Researcher: What surface of the target does the binder cover?

Modeller: A mostly helical face, with adjoining loops, of a Streptomyces anti-sigma factor antagonist. The binder is a nanobody that reaches it with all three CDRs and some framework. Every structure and outcome here comes from prediction, and no binding has been measured.

Researcher: These are the sequences, numbered straight along each chain with no antibody scheme.

Target: MSPSYAHAHTYRTRTCTVVEFHGEVDLDGIVEIGRQLDLATAPAAPAVVIDLSPATFVDCSGLSLLCRARRRVGERGGRLRLVCADRRVLRTLRASGLIDAFAPVPTVGEALGGLGPES

Starting nanobody: QVQLQESGGGLVQAGGSLRLSCAASGNISNIFLMGWYRQAPGKEREFVAGIVVGDLITYADSVKGRFTISRDNAKNTVYLQMNSLKPEDTAVYYCAVLFPGTTDVTESGLYWGQGTQVTVSS

The nanobody's Leu56, in CDR2, just grazes the target's Cys67, Arg70 and Leu98. L56K: keep or toss, binding-wise?

Modeller: Toss; predicted binding worsens sharply, and the complex has no reliable placement. Lysine probably brings an unwelcome positive charge near the target's Arg70.

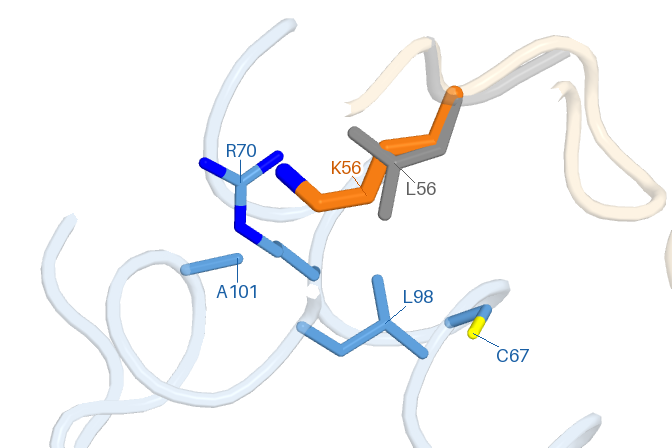
L56K, overlaid on the parent's pose, near target Cys67, Arg70 and Leu98, with the old side chain gray, the new one orange and target residues blue. Only one of the repeated predictions is pictured each time, with dashes for its possible hydrogen bonds; the text goes by what most predictions agree on, which may be fewer bonds.

Researcher: At that same lightly touching leucine, is complex formation favoured or disfavoured by L56Q?

Modeller: Strongly disfavoured in the prediction, again without a dependable pose. Glutamine is neutral, so charge alone cannot explain both results. The site seems to want a nonpolar side chain.

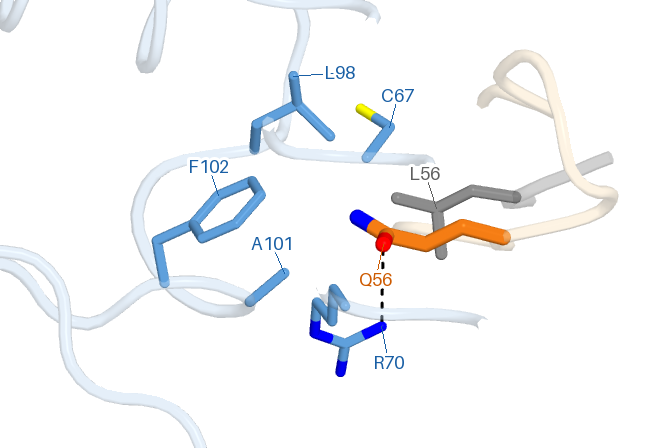
L56Q beside target Cys67, Arg70 and Leu98.

Researcher: Leu33 in CDR1 rests against the target's Ser96. Could you help me understand how L33F affects recognition?

Modeller: Predicted recognition suffers. The ring still meets Ser96, but the nanobody's Phe32 loses the target's Leu98. The extra bulk may displace its neighbour.

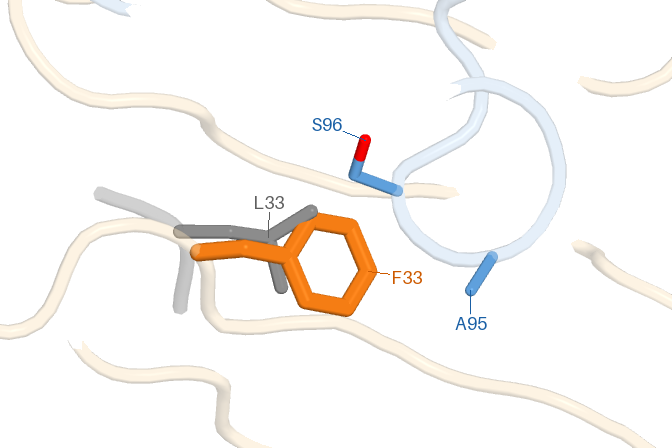
L33F with target Ala95 and Ser96.

Researcher: Thr58 in CDR2 hydrogen-bonds to the backbone of the target's Ser96 and lies against Gly97. Does T58L hurt binding?

Modeller: Yes, it is predicted to hurt badly, leaving the binding mode uncertain. Leucine has no hydroxyl to offer that backbone, and may also be too large.

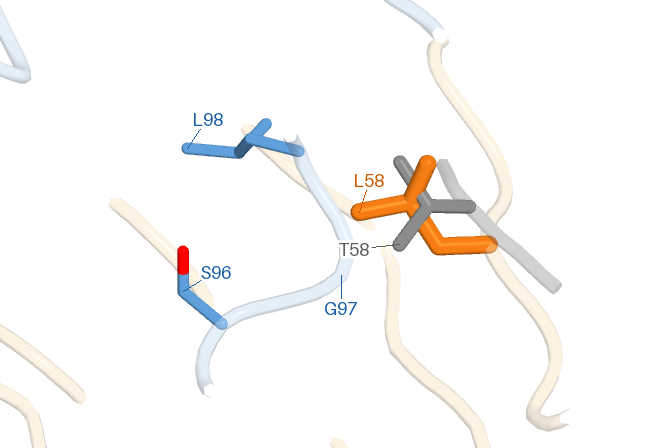
T58L with target Ser96, Gly97 and Leu98.

Researcher: Thr103 in CDR3 contacts the target's Phe57 and Asp59. Keep or toss T103I?

Modeller: Keep; modelled binding improves, and this becomes the parent sequence. Ile103 holds Phe57 but leaves Asp59, while the nanobody's Asp104 gains contact with the target's Arg88. Isoleucine retains threonine's branching and probably makes a better nonpolar partner for the aromatic ring.

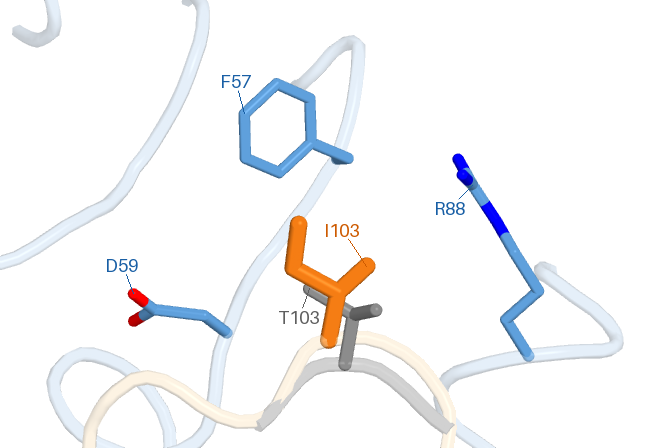
T103I among target Phe57, Asp59 and Arg88.

Researcher: Val52 in CDR2 sits against the target's Leu98. Is the complex favoured or disfavoured by V52I?

Modeller: Heavily disfavoured, by the prediction. Ile52 still reaches that leucine, but the nanobody's Phe32 loses it, and Asp104 loses the target's Arg88. Even one extra carbon seems to crowd this spot.

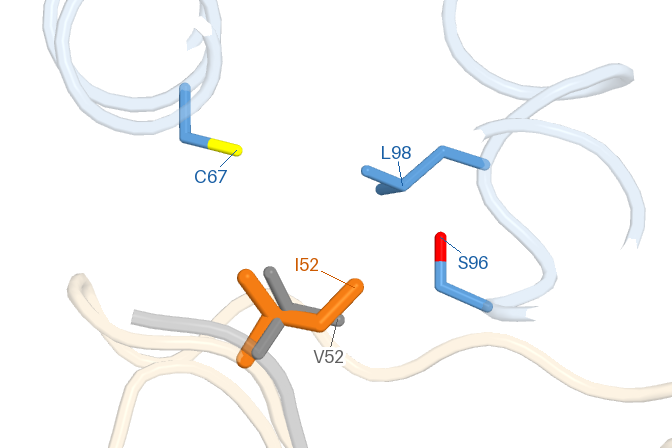
V52I near target Cys67, Ser96 and Leu98.

Researcher: Phe32 itself, in CDR1, nestles against the target's Cys60, Leu63 and Leu98. What does F32Y do to recognition?

Modeller: Recognition is expected to suffer. Tyr32 keeps Cys60 and Leu63 but loses Leu98. The nanobody's Thr58 picks up that leucine and Ile103 gains the target's Asp59, without making up the loss. A hydroxyl probably fits poorly in this oily patch.

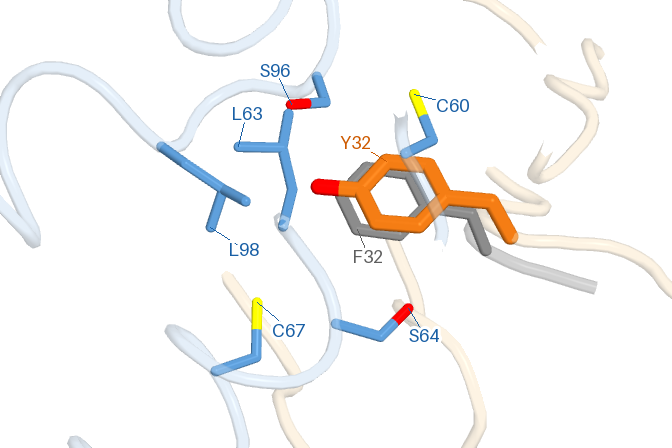
F32Y with target Cys60, Leu63 and Leu98.

Researcher: Gly101 in CDR3 only brushes the target's Asp59. Does G101W hurt binding?

Modeller: Yes, severely in the prediction, and no trustworthy pose emerges. The loop may lack room for tryptophan, or need glycine's backbone freedom.

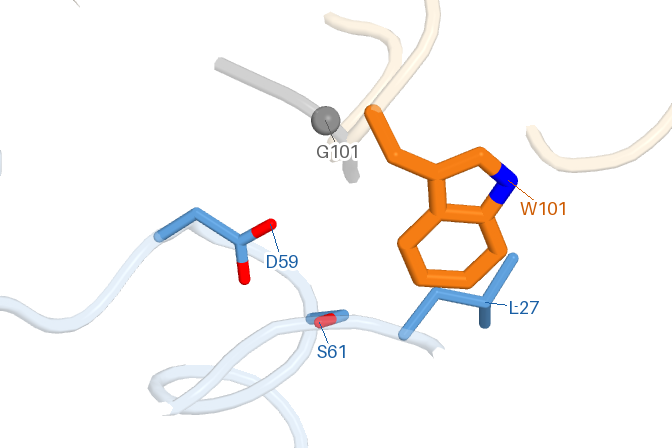
W at position 101 (G101W), overlaid on the parent's pose, near target Leu27, Asp59 and Ser61.

Researcher: Back to the nanobody's Ile103, against the target's Phe57. I103E: keep or toss?

Modeller: Toss; computed binding is far worse, with the docking unresolved. Glutamate gives up a nonpolar contact and is probably repelled by the target's nearby Asp59.

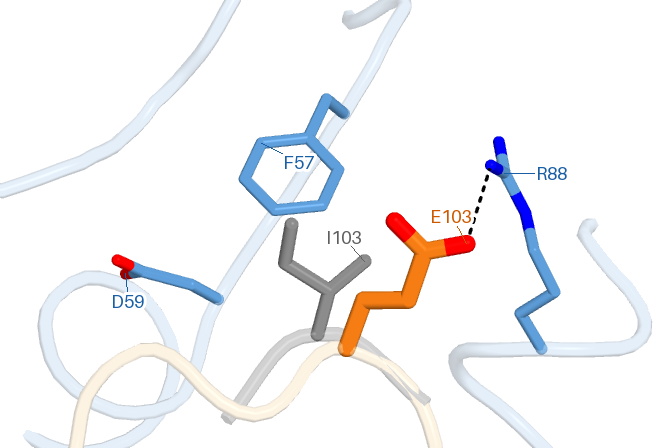
I103E among target Phe57, Asp59 and Arg88.

Researcher: The nanobody's own Leu98, in CDR3, contacts the target's Cys60. Is complex formation favoured or disfavoured by L98I?

Modeller: Favoured in the prediction, so the mutation joins T103I in the parent sequence. Ile98 only skims the target's Cys60 and Ser96. However, the nanobody's Thr102 now leans on Cys60 and Ile103 on Asp59, while Phe47 loses the target's Ala95. The benefit may be indirect, through the shape of CDR3.

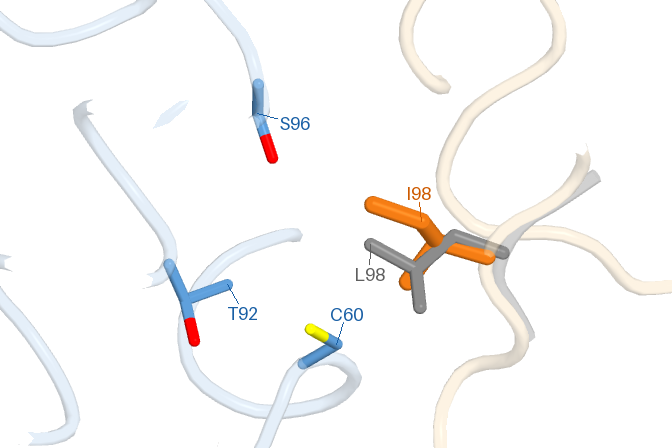
L98I near target Cys60, Thr92 and Ser96.

Researcher: The nanobody's Phe32 still touches the target's Cys60, Leu63 and Leu98. How does F32Q affect recognition?

Modeller: Predicted recognition suffers greatly, and the nanobody cannot be placed with confidence. Together with tyrosine, this suggests the patch wants a large, wholly nonpolar side chain.

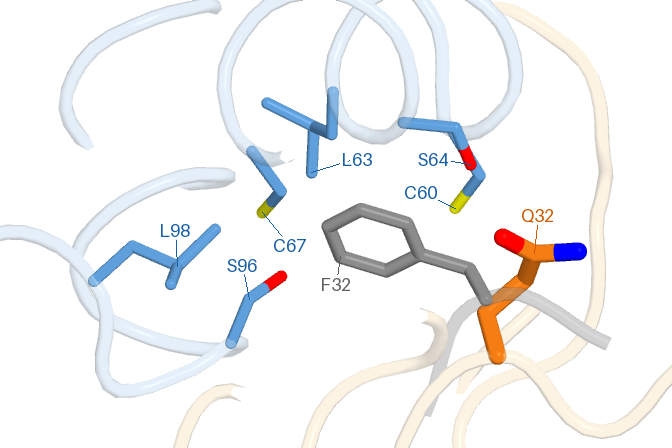
F32Q with target Cys60, Leu63 and Leu98.

Researcher: The nanobody's Leu56 now lies against the target's Arg70 and Leu98. Does L56F hurt binding?

Modeller: No, it is predicted to help, and the parent sequence takes it on. Phe56 keeps both contacts and adds Cys67. The nanobody's Phe32 also gains the target's Ser64, Val52 gains Cys67, and Thr58 gains Leu98. The ring probably fills a nonpolar surface that lysine and glutamine suit poorly.

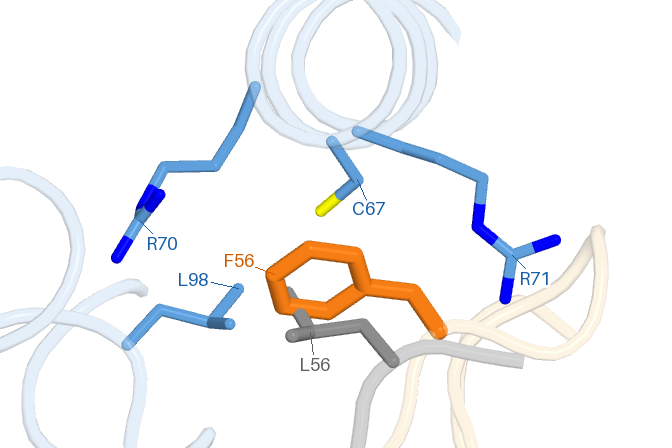
L56F against target Cys67, Arg70 and Leu98.

Researcher: The nanobody's Gly101 remains in slight contact with the target's Asp59. Keep or toss G101L?

Modeller: Toss; predicted binding worsens. Leu101 makes only the same glancing contact, so contacts do not explain the drop. As with tryptophan, the cost may lie in crowding or in the loop's conformation.

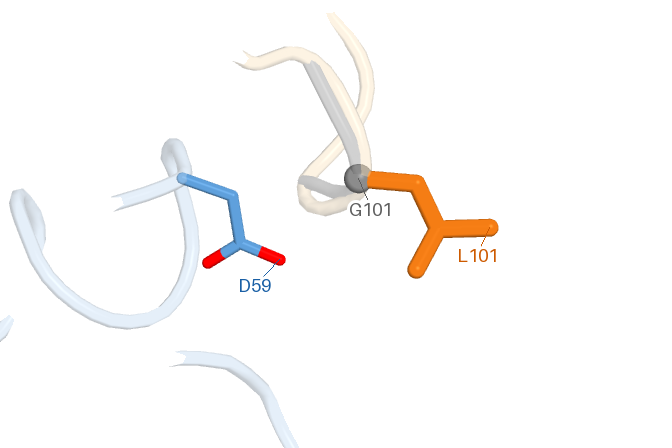
G101L beside target Asp59.

Researcher: Asp104 in CDR3 touches the target's Arg88 and forms a salt bridge with Arg91. Is the complex favoured or disfavoured by D104G?

Modeller: Disfavoured, as modelled. Gly104 makes a backbone hydrogen bond to the target's Thr92, but both arginine contacts go. The nanobody's Thr102 also stops leaning on the target's Cys60, and Thr106 loses Arg91. The charge pair probably helps anchor the loop.

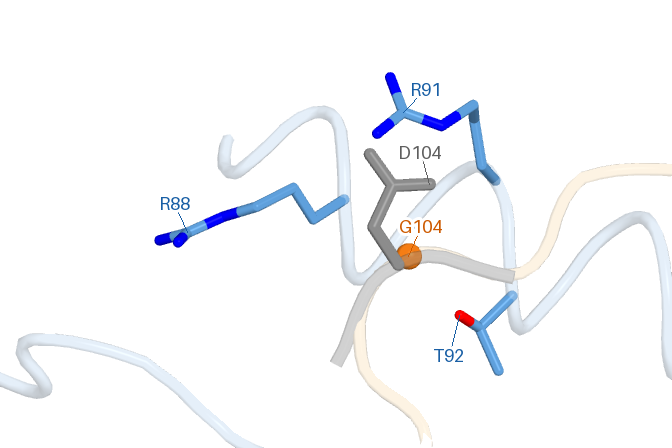
D104G with target Arg88, Arg91 and Thr92.

Researcher: Asp55 in CDR2 has a backbone hydrogen bond with the target's Arg71. I wonder how D55Y affects recognition.

Modeller: Predicted recognition looks essentially the same, and the parent sequence keeps aspartate. Tyr55 lies against Arg71 in place of the hydrogen bond, perhaps an even trade.

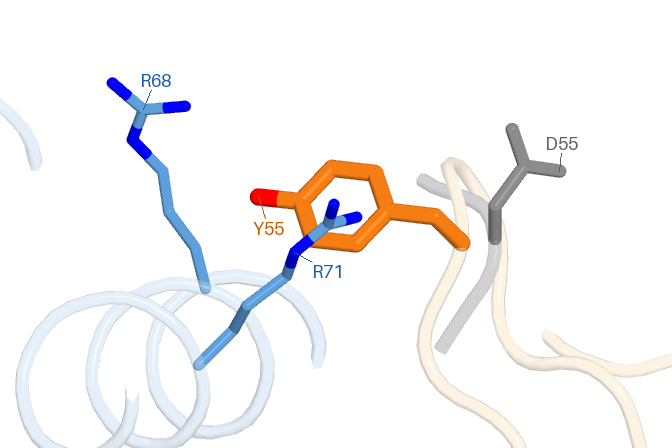
D55Y near target Arg68 and Arg71.

Researcher: Pro100 in CDR3 makes backbone-to-backbone hydrogen bonds with the target's Cys60 and Ser61, and rests against Ser61. Does P100L hurt binding?

Modeller: No, it helps in the prediction and is carried forward. Leu100 makes the same contacts, and the nanobody's Thr102 no longer leans on Cys60, though their backbone bond remains. The contacts leave the gain unexplained; removing proline's constraint might let the loop settle better.

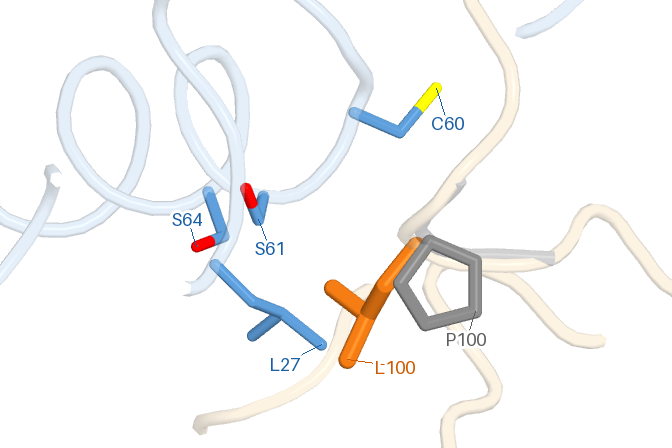
P100L near target Leu27, Cys60, Ser61 and Ser64.

Researcher: Which design comes out best overall?

Modeller: The one carrying L56F/L98I/P100L/T103I. Its predicted binding is far better than the starting nanobody's, and its interface is modelled with confidence.

Final nanobody: QVQLQESGGGLVQAGGSLRLSCAASGNISNIFLMGWYRQAPGKEREFVAGIVVGDFITYADSVKGRFTISRDNAKNTVYLQMNSLKPEDTAVYYCAVIFLGTIDVTESGLYWGQGTQVTVSS

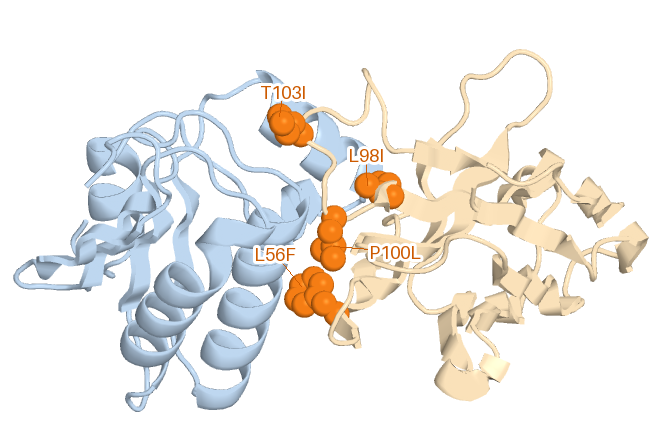
The final complex, with the target pale blue, the nanobody pale orange and side chains that differ from the start as orange spheres.

Researcher: So what does this target want from a binder?

Modeller: The predictions favour close-fitting nonpolar cover over the target's Cys60, Leu63, Cys67 and Leu98. On the nanobody, that means phenylalanine at 32 and 56, supported by Leu33 and Val52 with no added bulk. Thr58 supplies a small hydrogen-bonding side chain for the target's backbone around Ser96 and Gly97.

In CDR3, they favour Ile98, backbone hydrogen bonds from Leu100 and Thr102 to the target's Cys60 and Ser61 region, and glycine at 101. Nonpolar Ile103 suits the target's Phe57, and acidic Asp104 suits Arg88 and Arg91. Nanobody position 55 accepts aspartate or tyrosine.

They disfavour polar replacements at nanobody positions 32 and 56, an acid at 103, larger side chains at 33, 52, 58 and 101, and stripping the side chain from Asp104.